# Mutating an antibody Fv against the KH-like domain of Der

The target was the KH-like domain of the GTPase Der from Stenotrophomonas maltophilia.

Target sequence: KTFTTSEVNKALEVAYETNPPPTIRGHVSKLRYVHPAGANPPTFIVHGTRLKELQESYKRYLENFFRKRFKLIGTPVSFIFREGT

Starting Fv, with each chain numbered sequentially: VH: QVQLVQSGAEVKKPGASVKVSCKASGYTKTSYEIHWVRQAPGQGLEWMGYIDMIDDDIKYAQNFQDRVTMTRDTSISTAYMELSRLRSDDTAVYYCARSRTVGGYGGFAYWGQGTTVTVSS VL: DIVMSQSPSSLSASVGDRVTITCKSSQSLSDEEMDMDFLAWYQQKPGKSPKLLIYWASTLQSGVPDRFSGSGSGTDFTLTISSLQPEDFATYYCQQNYEGITFGQGTKLEIK

Predicted structure:
């Protein structure tokens, strides 16, 4: 299955609005946009700021959210986080 | 639910400063950037910069960098834009705006009502 | 900075007409592997704030009538109104957010 950048950004938007990353030392991780990068396994590249401080539990939240939304139950899903513009 | 309410119109003389406020209402758990865009009479839209309401991340457009200051007061969810050393060509409507998404890549879905600043001698 | 050029600067059309407005960027508004361009369209009526119509080049904003559509990719983009209504009299702006933020100069649509 292939994914459009539009549908994965809508998924990220819903995931973020439902459960935003926690603030750490007065700073917030921002998940600015996402795009698909591969299919075996489904791979998503998230761009944003302060992503090195993202907790592992939050990364699993995103994986589970995308797995449910895109009907990938039982499929490993990979996220790559990139900081910067 | 998300609303941006701006301060009232201002009349200023050349050389003065103006400080426009933008009070945001809405989400309590989300981070967002407040962008400032101005529009001179009969002209198009010009981006001035943004400030983040949580972590004080700030970026100014190059053309305004030496005259603009953006600040915020998180206790009242208000962003401020101050433009100094005003000239007559700074006469414009100044808008605050917020993107559909945290990163600004989904366009500006929320706009303040605009604040008219008139600079005349 | 990415320069956004709109065409035409103004036009007149009748209710019911199909109207197209174009926007051209000085650089591509997408990365190599993306199928989405960082371009938005706004409507602005006199004395009012801009209203978002289209984002990501072709995605319709919630609450916007489906007679509005966006198309194009790379550097060339089009806003289409399929059947012009009296309330569509306005100025239309394109805006990129691929690198920084810049707006087109605007297209004024007048109803005959």

All structures and effects on binding described here came from computational predictions, not from measurements.

## Heavy K29→R

Heavy K29, in CDR-H1, only grazed target P20. With arginine there, predicted binding was unchanged, and the starting design remained the incumbent. The new side chain brushed target T18 and P20, apparently too lightly to matter.

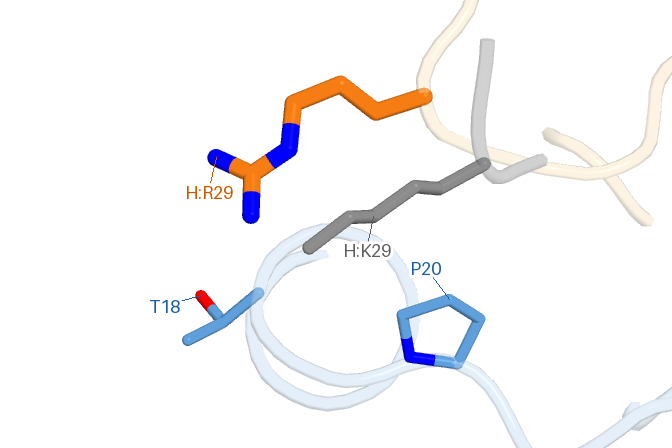
Heavy K29→R by target T18 and P20, with the old side chain gray, the new one orange and target residues blue. Only one of the repeated predictions is pictured each time, with dashes for its possible hydrogen bonds; the discussion ignores those that don't recur across predictions.

## Light T59→Y

In CDR-L2, light T59 made marginal contact with target S6 and K10. The tyrosine candidate ranked level with the incumbent and was not kept. Its ring rested against target S6, but heavy V102 lost contact with target K30, possibly offsetting the gain.

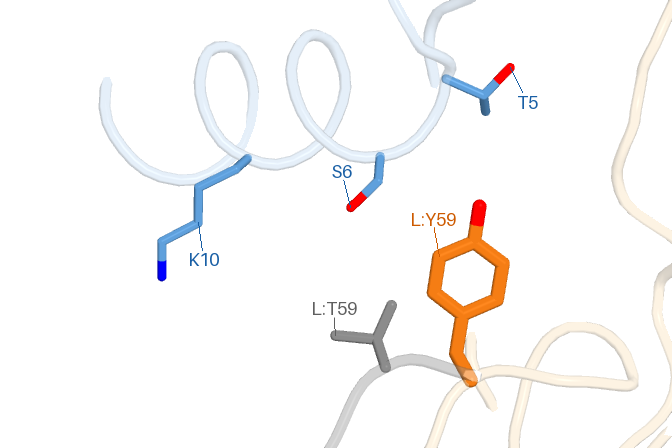
Light T59→Y with target T5, S6 and K10.

## Light D35→E

Light D35, in CDR-L1, skimmed target T5. Lengthening it to glutamate left the modelled interface about as good as before. Contact with T5 stayed faint, suggesting that the extra reach offered little, and heavy D55 lost its salt bridge to target R50.

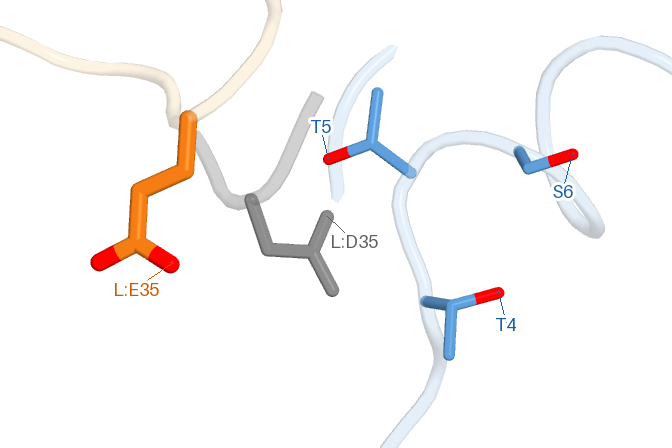
Light D35→E near target T4, T5 and S6.

## Heavy Y105→D

The ring of heavy Y105, in CDR-H3, lay against target R32 and Y33. Aspartate was computed to be unfavorable. The candidate could not be placed reliably, so its contacts are unknown. A short acid might seem a good partner for R32, but it probably gave up useful packing.

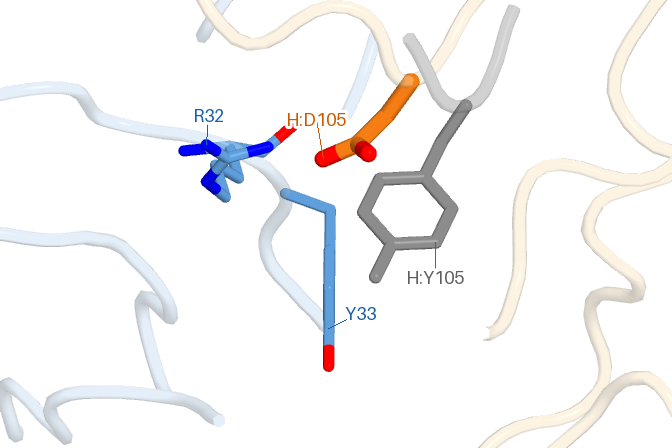
Heavy Y105→D beside target R32 and Y33.

## Light M36→I

Light M36, in CDR-L1, packed against T5 and N9 on a target helix. Isoleucine reduced predicted binding. No trustworthy pose emerged, leaving it a guess that a shorter, β-branched side chain fitted less well than flexible methionine.

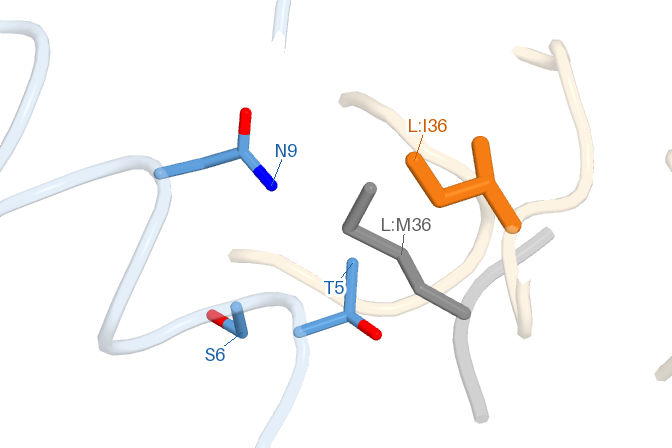
Light M36→I with target T5, S6 and N9.

## Heavy T30→A

Heavy T30, in CDR-H1, just reached target E17. Trimming it to alanine made no real difference to the ranking, so threonine stayed. Alanine settled against target Y16 and P20, which suggests that the hydroxyl was dispensable in this design.

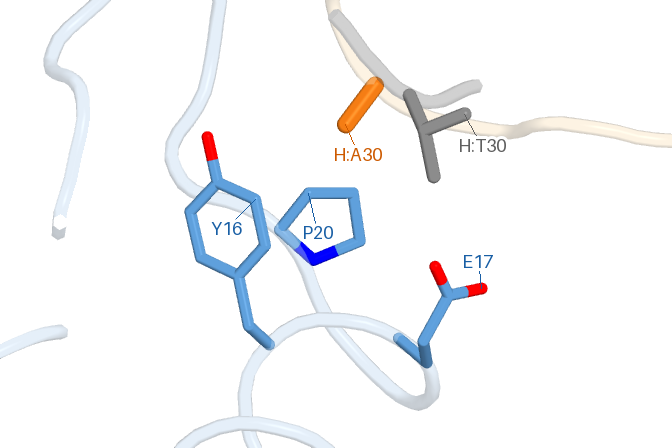
Heavy T30→A near target Y16, E17 and P20.

## Heavy G103→T

Heavy G103, in CDR-H3, formed a backbone hydrogen bond to target R32. With threonine, the modelled interface improved greatly, and this candidate became the incumbent.

Threonine kept that bond and added packing against target Y16 and L31. Elsewhere, heavy K29 gained a hydrogen bond to the backbone of target T18 and heavy D55 packed against target R50, while heavy V102 lost contact with target K30. The side chain probably filled space that glycine had left empty, and it may also have stiffened the loop.

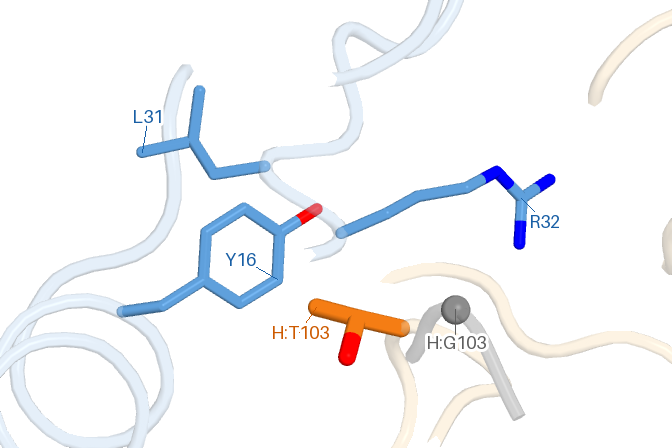
Heavy G103→T with target Y16, L31 and R32.

## Heavy E33→A

Heavy E33, in CDR-H1, formed salt bridges with target K30 and R32. The alanine candidate ranked worse than the new incumbent. Alanine found no lasting contact, and losses elsewhere included the bond from heavy T103 to target R32. New hydrogen bonds from other residues to target H27 and Y33 apparently could not replace the charge pairing.

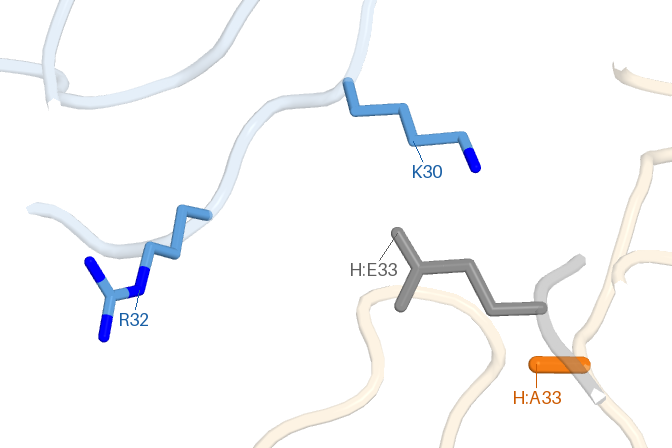
Heavy E33→A beside target K30 and R32.

## Light T59→E

In the incumbent, light T59 only brushed target K10. Glutamate left predicted binding essentially unchanged and was not carried forward. It did form a salt bridge with K10 and a hydrogen bond to target S6, but such bonds may barely repay the cost of stripping water from the charges.

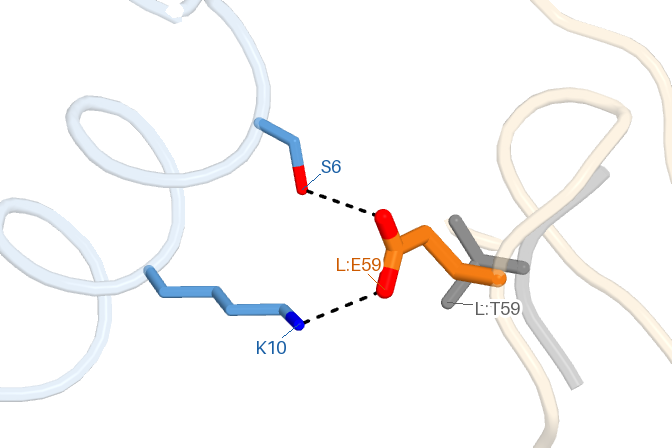
Light T59→E with target S6 and K10.

## Heavy T30→Y

By now, heavy T30 rested on target P20. When it became tyrosine, the modelled interface deteriorated. The ring packed against target Y16 and P20, but heavy K29, I54 and T103 lost contacts with target T18, V28 and L31, respectively. Its bulk likely displaced the surrounding loops.

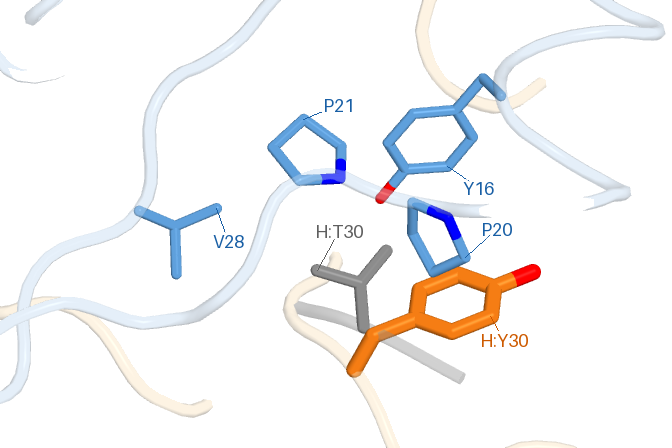
Heavy T30→Y among target Y16, P20, P21 and V28.

## Light M36→Y

Light M36 leaned on target T5 in the incumbent. Tyrosine was computed to be strongly unfavorable. It still met T5, but packing vanished between light W56 and target K10, heavy I54 and target V28, and heavy D55 and target R50. The rigid ring may have shifted the whole Fv.

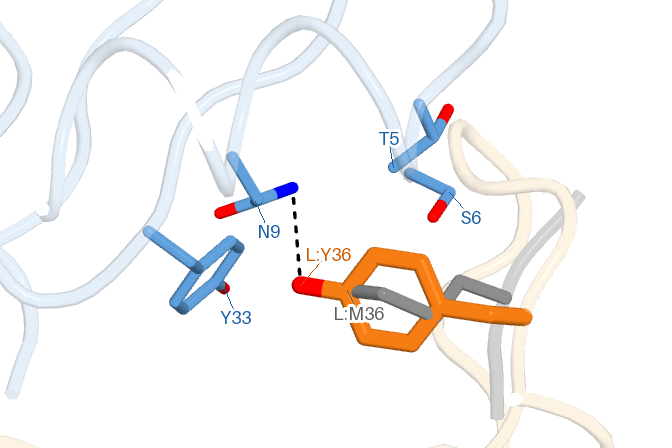
Light M36→Y with target T5, S6, N9 and Y33.

## Heavy T30→G

This mutation removed the side chain of heavy T30, which lay against target P20. The candidate ranked worse than the incumbent. Glycine only skimmed target Y16 and P20, although heavy D57 gained salt bridges to target K30 and R32, and light W56 packed against target S6. Given that alanine had been tolerated in the starting design and tyrosine was later unfavorable, the position probably suited a small side chain that could pack without crowding.

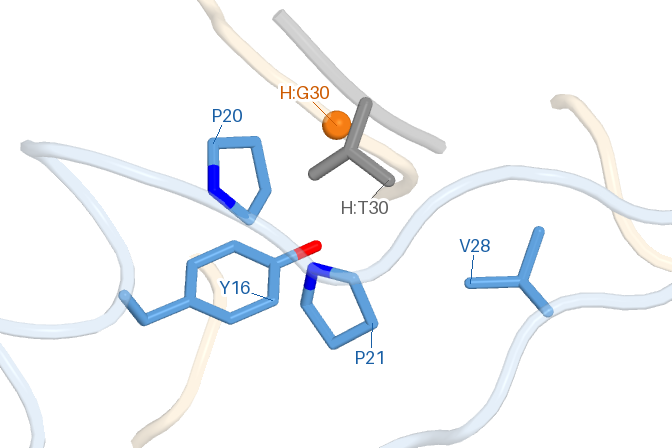
Heavy T30→G among target Y16, P20, P21 and V28.

## Heavy E33→I

This mutation put a hydrophobic side chain in place of heavy E33, the partner of target K30 and R32. Predicted binding was sharply reduced. Isoleucine scarcely reached K30, and nearby heavy K29 and S31 lost their contacts too. As with alanine, the missing charge was the likely cause, here perhaps compounded by a disturbed CDR-H1.

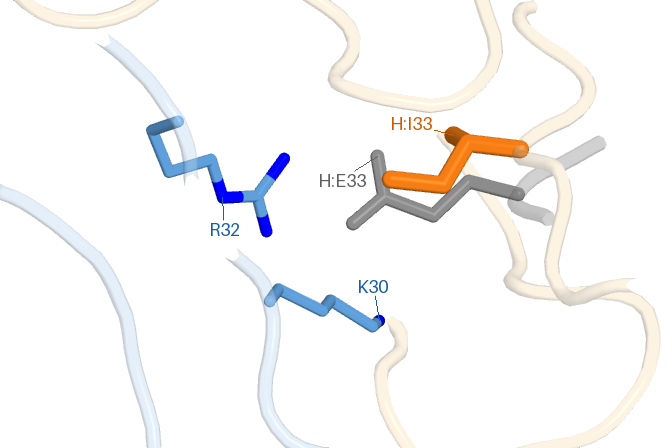
Heavy E33→I beside target K30 and R32.

## Heavy K29→Y

Heavy K29 now packed against target P20 and hydrogen-bonded to the backbone of target T18. With tyrosine, the candidate ranked far worse. Its pose was too uncertain for contacts to explain why. Since arginine had been tolerated earlier, the site may prefer a flexible, positive side chain.

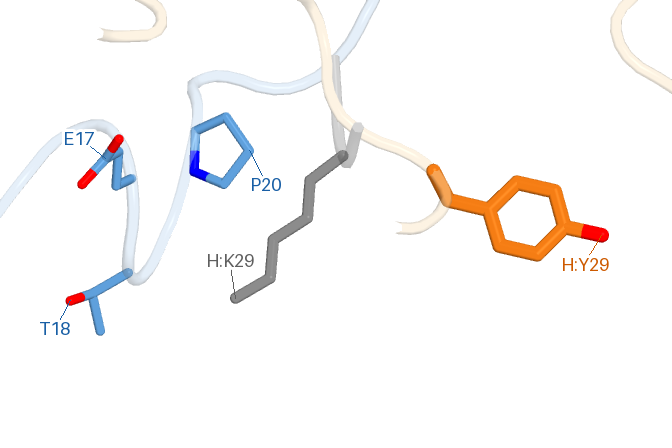
Heavy K29→Y near target E17, T18 and P20.

## Heavy Y105→M

Heavy Y105 still lay against target R32 and Y33. Methionine improved predicted binding, and this candidate, which also carried heavy G103→T, took over as incumbent.

Methionine covered the same residues. Heavy D57 gained a salt bridge to target K30, light D31 a hydrogen bond to target Y33, and light W56 packing against target S6, although heavy T103 lost its backbone bond to target R32. Unlike aspartate, methionine offered a long nonpolar surface, and its flexibility may have let neighboring loops settle better than tyrosine did.

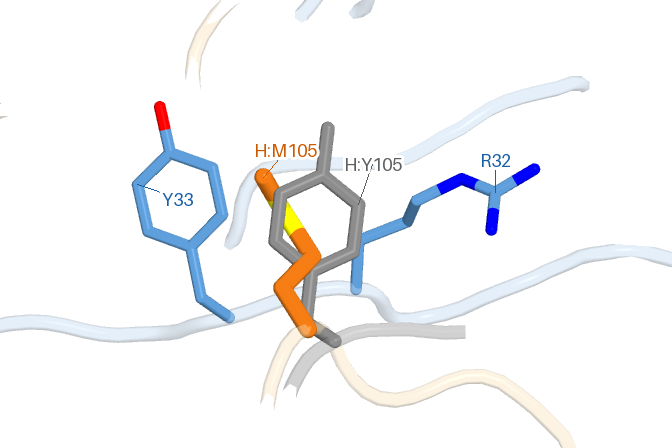
Heavy Y105→M with target R32 and Y33.

## Heavy V102→N

Heavy V102, in CDR-H3, packed against target Y16 and made a backbone hydrogen bond to target E17. Asparagine was computed to be unfavorable. Both interactions survived, so the local contacts did not explain the result, though light E33 lost contact with target H35. A polar amide may simply suit the Y16 ring less well.

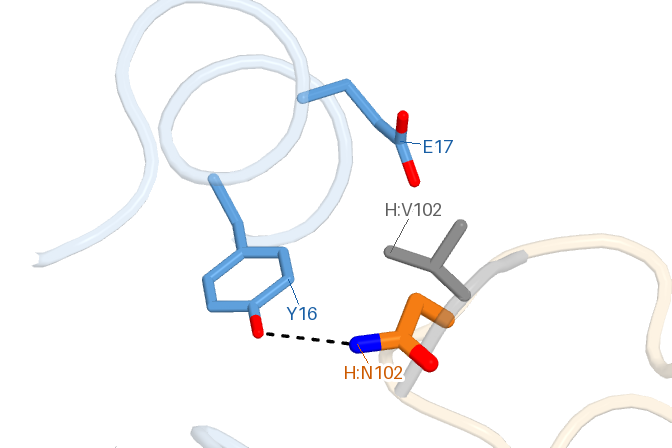
Heavy V102→N near target Y16 and E17.

## Heavy I54→L

In CDR-H2, heavy I54 sat against target V28. The modelled interface deteriorated with leucine, which hardly reached V28. Heavy D55 also lost its packing against target R50, although heavy T103 regained its bond to target R32. As the two side chains are isomers, the position of the branch probably mattered.

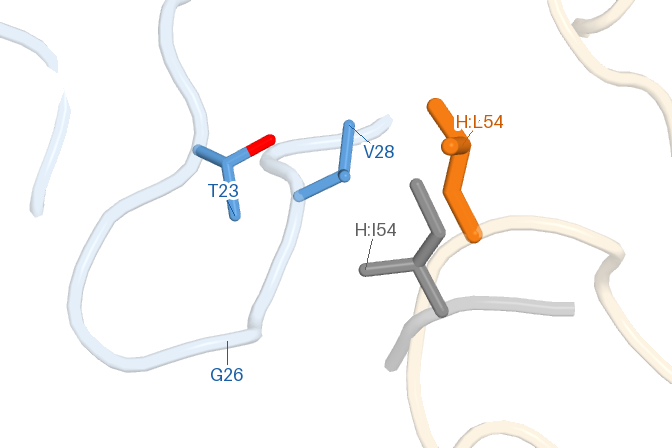
Heavy I54→L with target T23, G26 and V28.

## Heavy G103→T + Y105→M

The best design carried heavy G103→T + Y105→M. It ranked far better than the start, and its interface was predicted with confidence.

Final sequence: VH: QVQLVQSGAEVKKPGASVKVSCKASGYTKTSYEIHWVRQAPGQGLEWMGYIDMIDDDIKYAQNFQDRVTMTRDTSISTAYMELSRLRSDDTAVYYCARSRTVTGMGGFAYWGQGTTVTVSS VL: DIVMSQSPSSLSASVGDRVTITCKSSQSLSDEEMDMDFLAWYQQKPGKSPKLLIYWASTLQSGVPDRFSGSGSGTDFTLTISSLQPEDFATYYCQQNYEGITFGQGTKLEIK

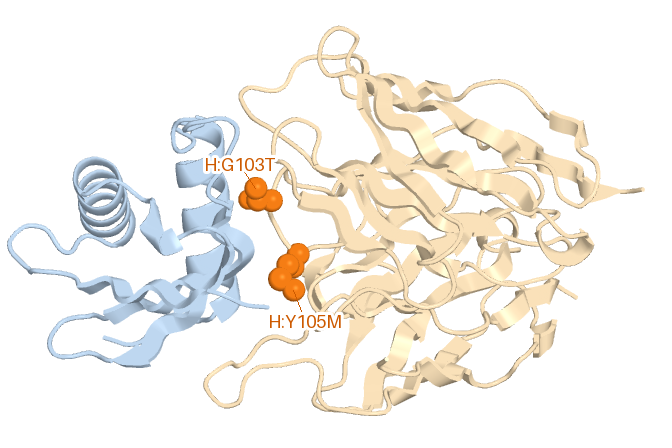
The final complex, with the target pale blue, the binder pale orange and the mutated side chains as orange spheres.

## What this target wants from a binder

The predictions favored acids facing the target's basic residues: heavy E33 against K30 and R32, supported by heavy D52 and D57 at K30 and heavy D55 at R50. In CDR-H3, they favored valine at heavy 102 and threonine at heavy 103 against target Y16, and methionine at heavy 105 across target R32 and Y33. Heavy R100, paired with target E13, and light W56, lying along the target helix, were never varied.

Around this core, the preferred side chains were isoleucine at heavy 54, methionine at light 36, a long basic residue at heavy 29 and a small one other than glycine at heavy 30. The predictions argued against removing the charge at heavy 33, against tyrosine at heavy 29, heavy 30 or light 36, and against asparagine at heavy 102 or aspartate at heavy 105. Extra contacts at light 59 brought no computed benefit.